Q: The target is a DUF922 domain-containing Zn-dependent protease from Hyphomicrobiales, possibly just one domain: MGLLAGLLFLGGWTVKGTEVTERYYPIAGRSHAELLASVKRHGPRGGSAYGIGFIDFFPGYRFETKSGACRIRDADVGLRIALKLPQWKGPDDAPRSVKRLAARFERAIRAHEFQHVKIAKRHARRMAQALSRMRAEDNCWILRRKANELIARHKKEHLGSQRAFDNRTRKGIKRLL

The starting design is a 78-residue minibinder: MKPIESFKKGDETLEVYYSKGEYYVILSVKDKEDELPPNFNMSFKNKKDALQFADQIKKEAEKGKDLFPEPFDRTEFR

Modelled complex:
């Protein structure tokens, strides 16, 4: 049943599942050198990155009070992800080899950024599972405090995974141009 | 929809709502133009439990604690 999640989603208070928004920066040129210069001029972080993304986590969990104790009945963790990707802007009459390079660059950067999305989804699932497995506590306030600590630890682990992926792939990405 | 309970501290808001058999305690932060920072929603089957929980958050906030104790840091990746 998605009605409860749909109502909360429609109310704008939380994100369920994964929301991905793509935005673009222009790339252009009549040669490899001009295309590279365009990426350096317009790309994220002053051209030092060919793509960039931002991730926000949206935890939600349901408390249950039984026998004077509080526990999490179930949990979910939504994601909002914003990507900034290259987009070919021409000219249309640029050499075919340049247009093909730009298209390959666009595809490769997009594919790379979507691996980051997959990593985030894995960590969101792991976080939700960990929340759902928490031990009962004497009251919901204690449980909330421990849940907050668990969320922070999982966010830190997620950051480490994202950095490791970028480290492993940096050379390949730099070679695209 | 009108909240059963509402409390603000700076840019942070606590609200209690009833919807479809659950009482929600929702912590949110004032949104910036292009971004909605993470929020928490916690729910209860029982109104008394939800209101007691919300009251405890309010009391801690009145002692100077933030409603959102963990940082709202976005993860950047390349």

Where do they meet?

A: Binder residues 41 to 43 pair backbones with the target strand carrying Tyr61 and Phe63, while binder residues 75 and 77 pair with target Ile55 and Gly53. A binder helix lies against target Trp141 and Arg144. All structures and outcomes here are computed predictions, with nothing measured experimentally.

Q: Starting from that as the working design, what about changing binder leucine 36 to aspartate and arginine 78 to serine? The leucine touches target Phe58, the arginine target Arg45 and Ala49.

A: The mutant ranks about level and is not kept. Ser78 hydrogen-bonds to target Arg45, removing a like-charge pairing, while Asp36 loses Phe58. The effects may cancel.

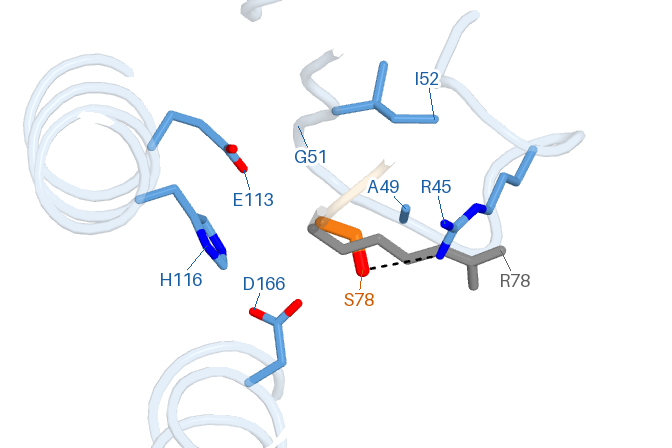
Arginine 78 to serine near target Arg45 and Ala49, with the old side chain gray, the new orange and target residues blue. Each close-up shows one of several predicted models, with close polar atoms joined by dashes; the text counts only contacts that most of the models share.

Q: And proline 38 to serine, where the proline only grazes target Phe58?

A: It is predicted to be harmless, but is not adopted. Serine grazes Phe58 too, so little seems to depend on this side chain.

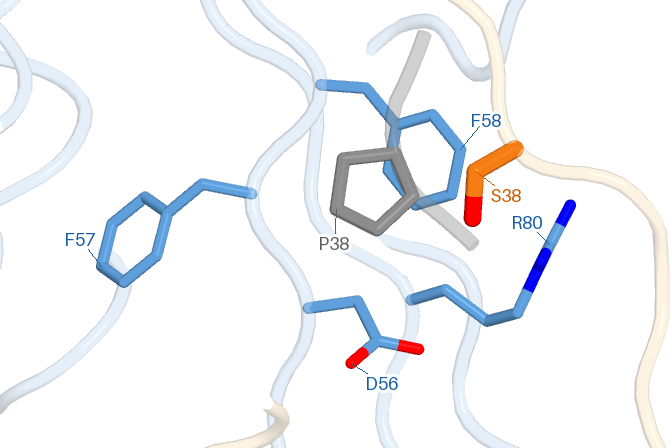
Proline 38 to serine near target Phe58.

Q: Arg78 sits beside the target's positive Arg45. What does arginine 78 to glutamate do?

A: The ranking hardly moves, so arginine stays. Glutamate forms a salt bridge with Arg45 and keeps the backbone bonds to target His112 and Asp166, which may matter more than charge.

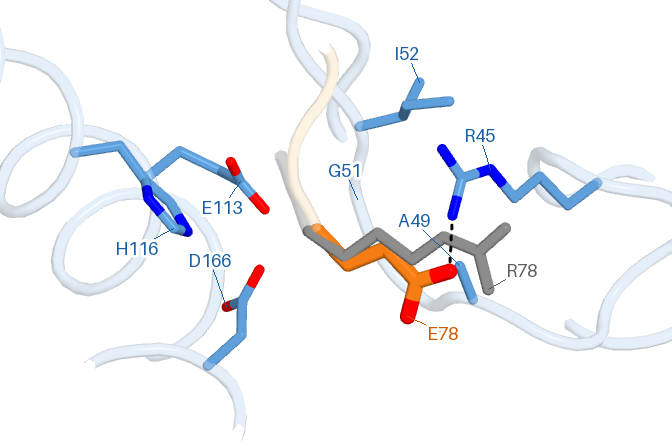
Arginine 78 to glutamate near target Arg45 and Ala49.

Q: Thr75 pairs with target Ile55 and rests against His158. What about threonine 75 to isoleucine?

A: That is predicted to boost binding, and it joins the working design. Both contacts persist. Isoleucine keeps the branched shape that suits a strand, and its extra hydrocarbon probably fits this partly nonpolar patch better.

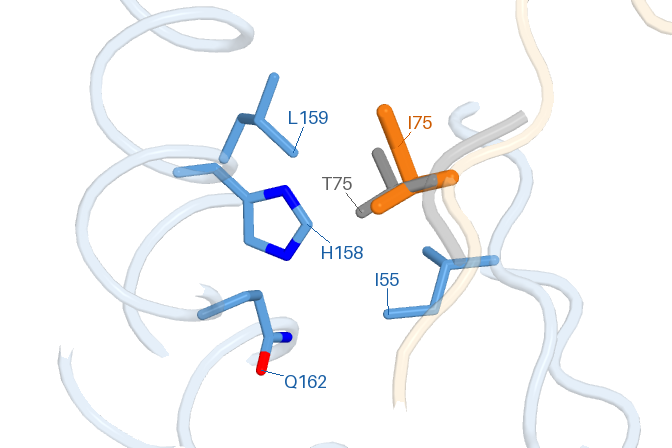
Threonine 75 to isoleucine near target Ile55, His158 and Leu159.

Q: What of glutamate 60 to isoleucine with isoleucine 75 to proline? The old residues touch target Trp141 and His158, respectively.

A: The mutant ranks lower and is dropped. Ile60 still meets Trp141. Pro75 keeps a backbone bond to target Ile55 but loses His158. Proline lacks an amide hydrogen and suits strands poorly, making it the likelier cause, though neither replacement is isolated.

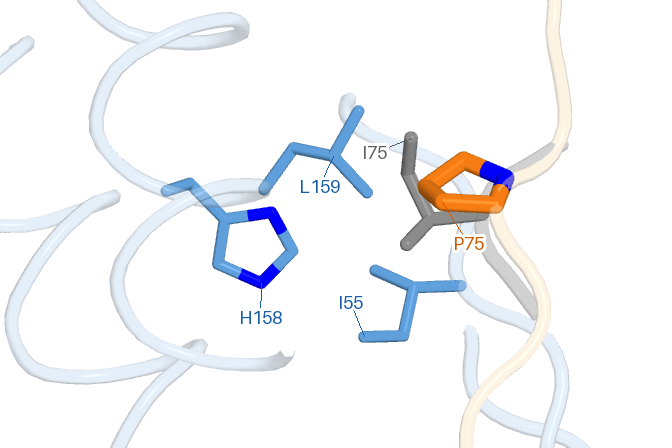
Isoleucine 75 to proline near target Ile55 and His158.

Q: Consider phenylalanine 53 to glutamate with phenylalanine 77 to isoleucine. Phe53 touches target Phe63, Cys140, Trp141 and Arg144; Phe77 nestles among target Gly53, Ile55, Leu83, Glu113 and His116.

A: The modelled interaction gets weaker, and the pair is set aside. The binder repositions, with Glu53 gaining a salt bridge to Arg144 but losing Phe63 and Cys140. Ile77 no longer reaches Leu83 or Glu113, perhaps underfilling that pocket. Either replacement could be responsible.

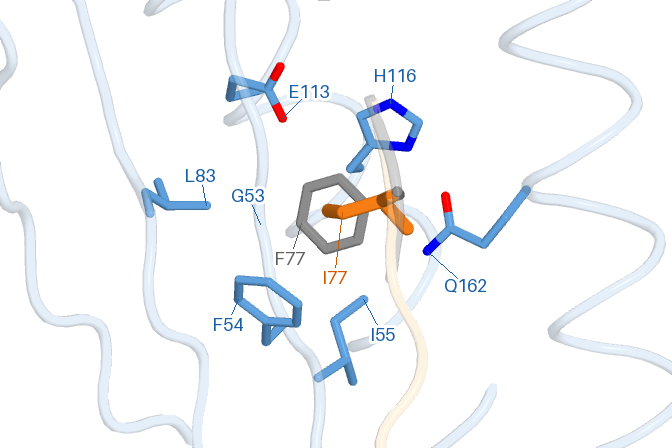
Phenylalanine 77 to isoleucine near target Ile55, Leu83 and His116.

Q: Asn39 hydrogen-bonds to the backbone of target Trp13 and touches Phe58. How does asparagine 39 to glutamine fare?

A: It ranks worse, so asparagine remains. Glutamine loses the hydrogen bond and only skims target residues 57 to 59. Its extra length may fit this loop poorly.

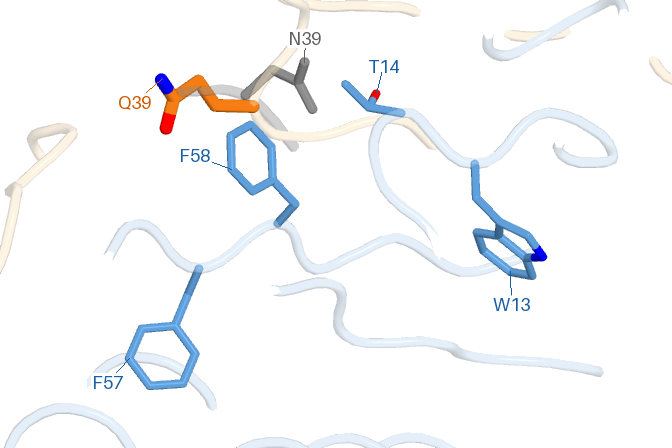
Asparagine 39 to glutamine near target Trp13 and Phe58.

Q: And phenylalanine 44 to glutamate, where the ring lies against target Phe63?

A: This is predicted to be very harmful and is discarded. No reliable bound arrangement emerges, so there are no contacts to read. A charge probably suits this hydrophobic spot badly.

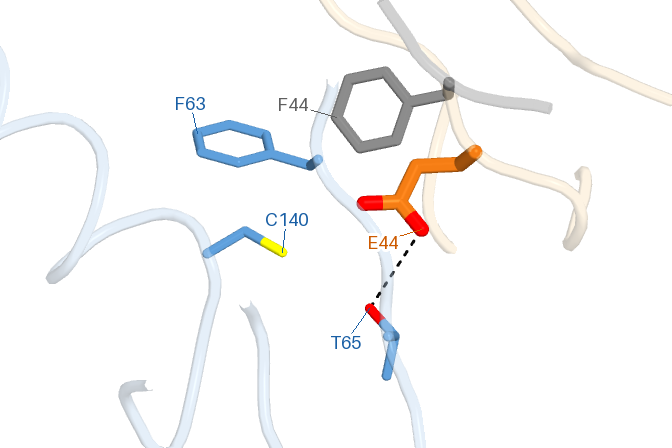
Phenylalanine 44 to glutamate near target Phe63 and Cys140.

Q: Pro37 makes glancing contact with target Phe58. What about proline 37 to leucine?

A: The mutant ranks lower, and proline stays. Leucine merely brushes target Leu3, while binder Tyr17 and Ile26 lose target Trp13. Proline's rigidity may help shape the loop.

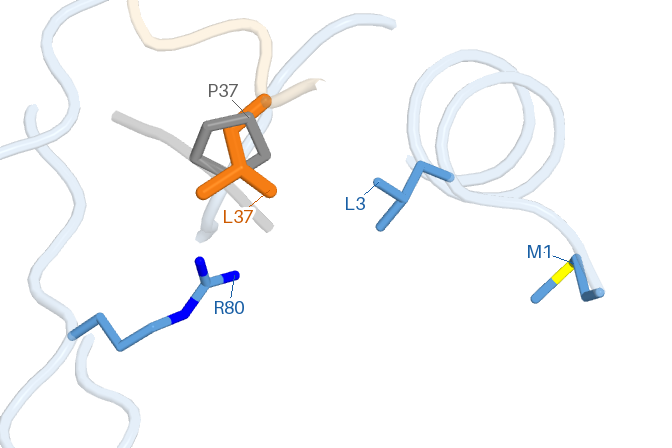
Proline 37 to leucine near target Met1, Leu3 and Arg80.

Q: Pro71 has no consistent contact with the target. What about proline 71 to leucine?

A: The modelled interaction gets stronger, and the working design takes it on. Leucine reaches target Ile151, and the backbones of binder residues 71 and 73 hydrogen-bond to target Lys155. Added hydrophobic contact and a freer loop could both contribute.

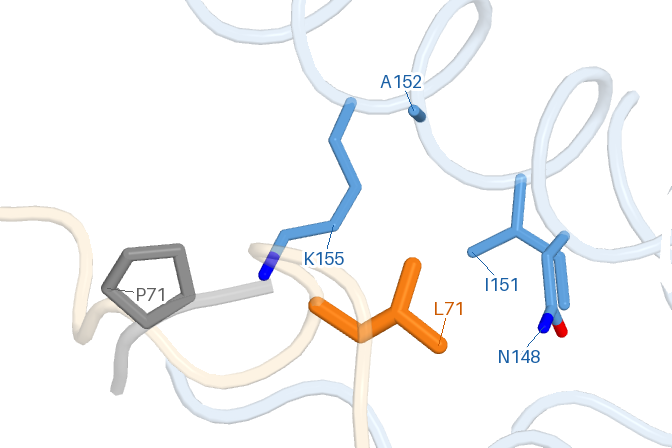
Proline 71 to leucine near target Ile151 and Lys155, with the old binder overlaid on the new pose.

Q: What if asparagine 39 to glutamine and arginine 78 to glutamate come together? The old residues meet target Trp13 and Phe58, and target Arg45 and Ala49, respectively.

A: The combination ranks far worse and is left behind. Glu78 bridges to Arg45, while Gln39 keeps Phe58 but loses the Trp13 bond. Earlier mutants point toward glutamine, without explaining so large a drop.

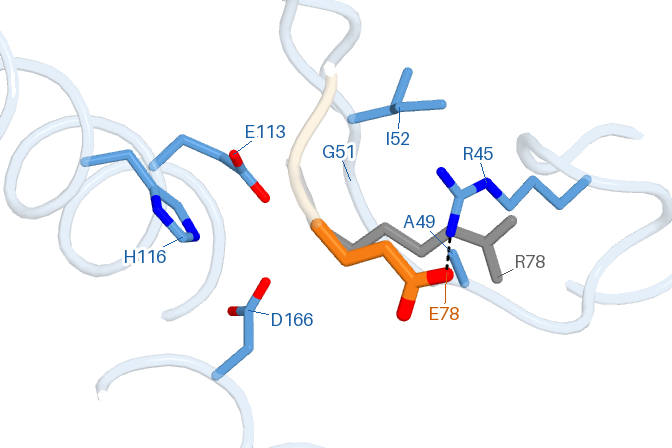
Arginine 78 to glutamate near target Arg45 and His116.

Q: Ser43 pairs with target Tyr61 and Phe63 and touches Arg62. How about serine 43 to alanine?

A: It is predicted to diminish binding sharply, so serine stays. Alanine keeps those contacts, but binder Asn39 and Asn41 lose bonds to the target backbone at Trp13 and Pro59. The hydroxyl may help organize this stretch.

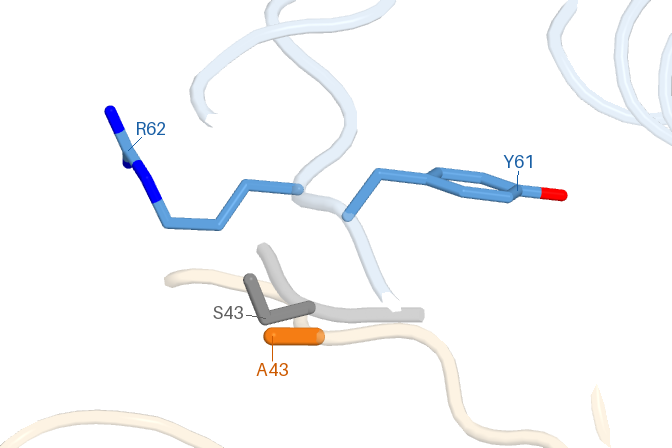
Serine 43 to alanine near target Tyr61 and Arg62.

Q: With Leu71 in place, Asn39 still meets target Trp13 and Phe58. What does asparagine 39 to glutamine do alone?

A: It ranks worse and is not kept, though it falls less than with Glu78. Glutamine retains both contacts this time, including the hydrogen bond, so contacts do not explain the loss.

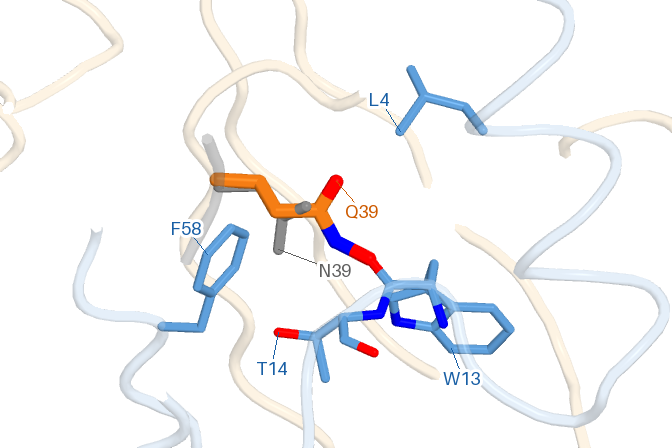
Asparagine 39 to glutamine near target Trp13, Thr14 and Phe58.

Q: Met42 lies against target Tyr61, Phe63 and Arg144. What about methionine 42 to isoleucine?

A: The modelled interaction gets much weaker, and methionine remains. Isoleucine keeps the aromatic neighbours but misses Arg144. This spot probably needs a long, flexible side chain as well as a hydrophobic one.

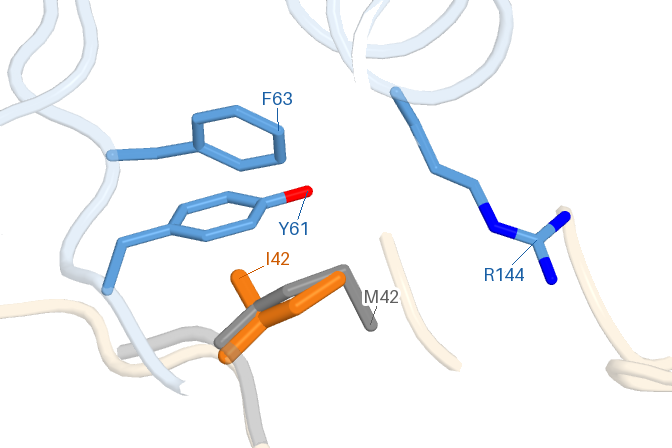
Methionine 42 to isoleucine near target Tyr61, Phe63 and Arg144.

Q: What of leucine 36 to phenylalanine with phenylalanine 53 to glutamate? Leu36 touches target Leu7, Phe58 and Arg80, and Phe53 the target patch around Trp141 and Arg144.

A: This mutant ranks higher and becomes the working design. The binder settles differently: Phe36 has no lasting target contact, and Glu53 trades its hydrophobic neighbours for a salt bridge with Arg144. Neither replacement can be credited alone, but Glu53's presence here suggests that Ile77 caused the earlier pair's decline.

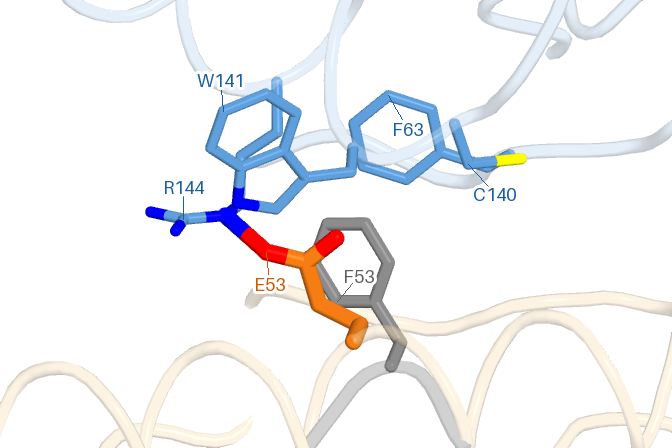
Phenylalanine 53 to glutamate near target Trp141 and Arg144.

Q: Asn41 now hydrogen-bonds to the backbone of target Thr14, Phe58 and Pro59. What about asparagine 41 to glutamate?

A: It is predicted to diminish binding greatly and is dropped. The binder moves, and glutamate gains a salt bridge to target Lys16 but loses those bonds. Unlike asparagine's amide, a carboxylate cannot donate hydrogen bonds to backbone carbonyls, which probably explains the loss.

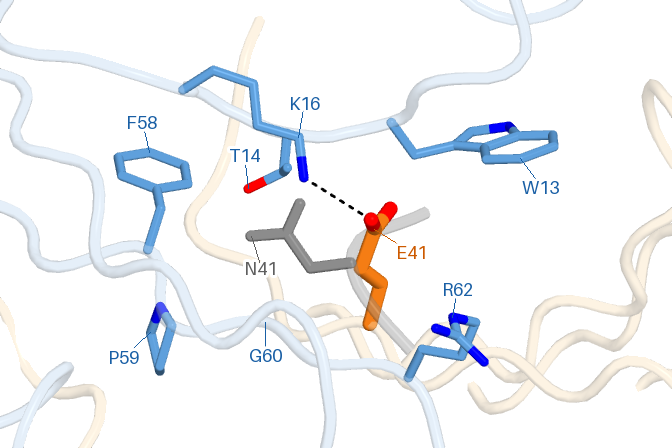
Asparagine 41 to glutamate near target Thr14, Lys16 and Pro59.

Q: In the working design, Asn39 only brushes target Thr14. And asparagine 39 to tyrosine?

A: The mutant ranks far lower, so asparagine stays. Tyrosine rests against Thr14, but binder Tyr24, Asp34 and Pro37 lose contacts with target Gly11, Arg80 and Phe58, respectively. As with glutamine, a larger residue may disturb the loop.

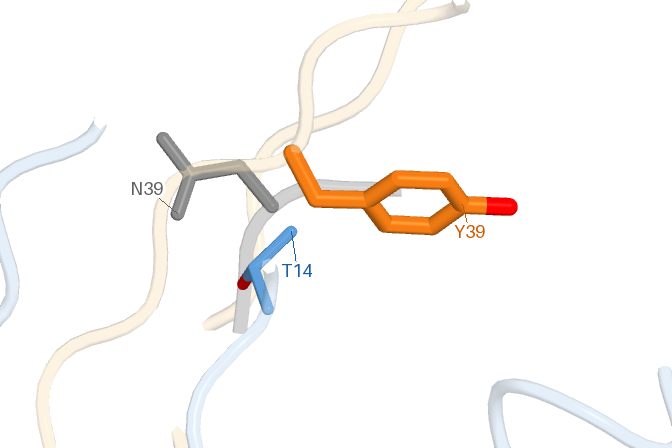
Asparagine 39 to tyrosine near target Thr14.

Q: Phe40 lies along target Leu10, Gly12, Trp13 and Thr14. What about phenylalanine 40 to threonine?

A: The ranking is essentially unchanged, and Phe40 is retained. Threonine touches target Leu7 and Leu8 and hydrogen-bonds to Gly12 and Thr14, perhaps making up for the missing ring.

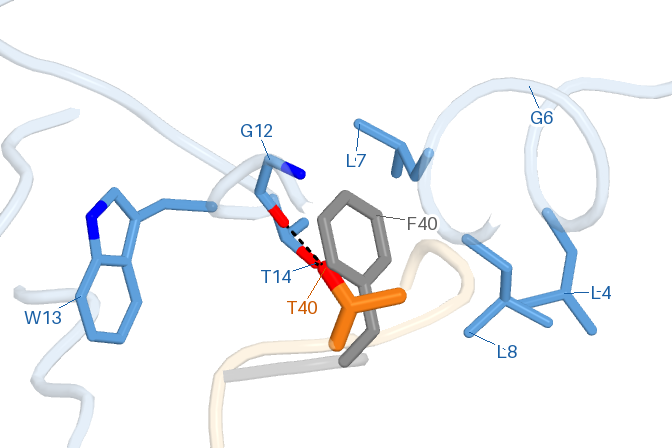
Phenylalanine 40 to threonine near target Leu7, Leu8, Gly12 and Thr14.

Q: Which design comes out best?

A: The one carrying Phe36, Glu53, Leu71 and Ile75, which ranks far better than the start and has a confidently predicted interface: MKPIESFKKGDETLEVYYSKGEYYVILSVKDKEDEFPPNFNMSFKNKKDALQEADQIKKEAEKGKDLFPELFDRIEFR

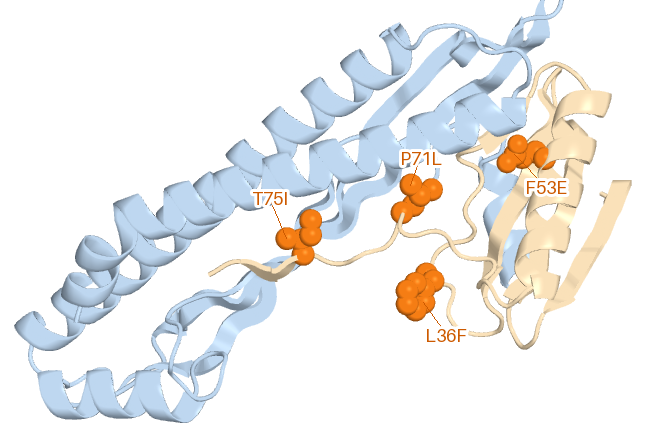
The final complex, with the target pale blue, the binder pale orange and side chains that differ from the start as orange spheres.

Q: What does this target want from a binder?

A: The predictions favor backbone pairing with both target strands, supported by well-fitted side chains. Beside target Tyr61 and Phe63, that means the binder's hydrogen-bonding Asn41, flexible Met42, hydroxyl-bearing Ser43 and aromatic Phe44. At the other strand, they favor hydrophobic Ile75 and probably a large ring at 77, reaching target Leu83.

They also favor Pro37, compact Asn39 and Leu71, although Leu71's contacts do not persist in the final complex. Glu53, facing target Arg144, is favored only as a pair with Phe36. Binder positions 38, 40 and 78 tolerate the replacements tried, at least singly.

The changes to avoid are glutamate at 41 or 44, isoleucine at 42, alanine at 43, larger residues at 39 and probably proline at 75. A new salt bridge does not by itself ensure stronger predicted binding, especially when it costs hydrogen bonds to the target's backbone.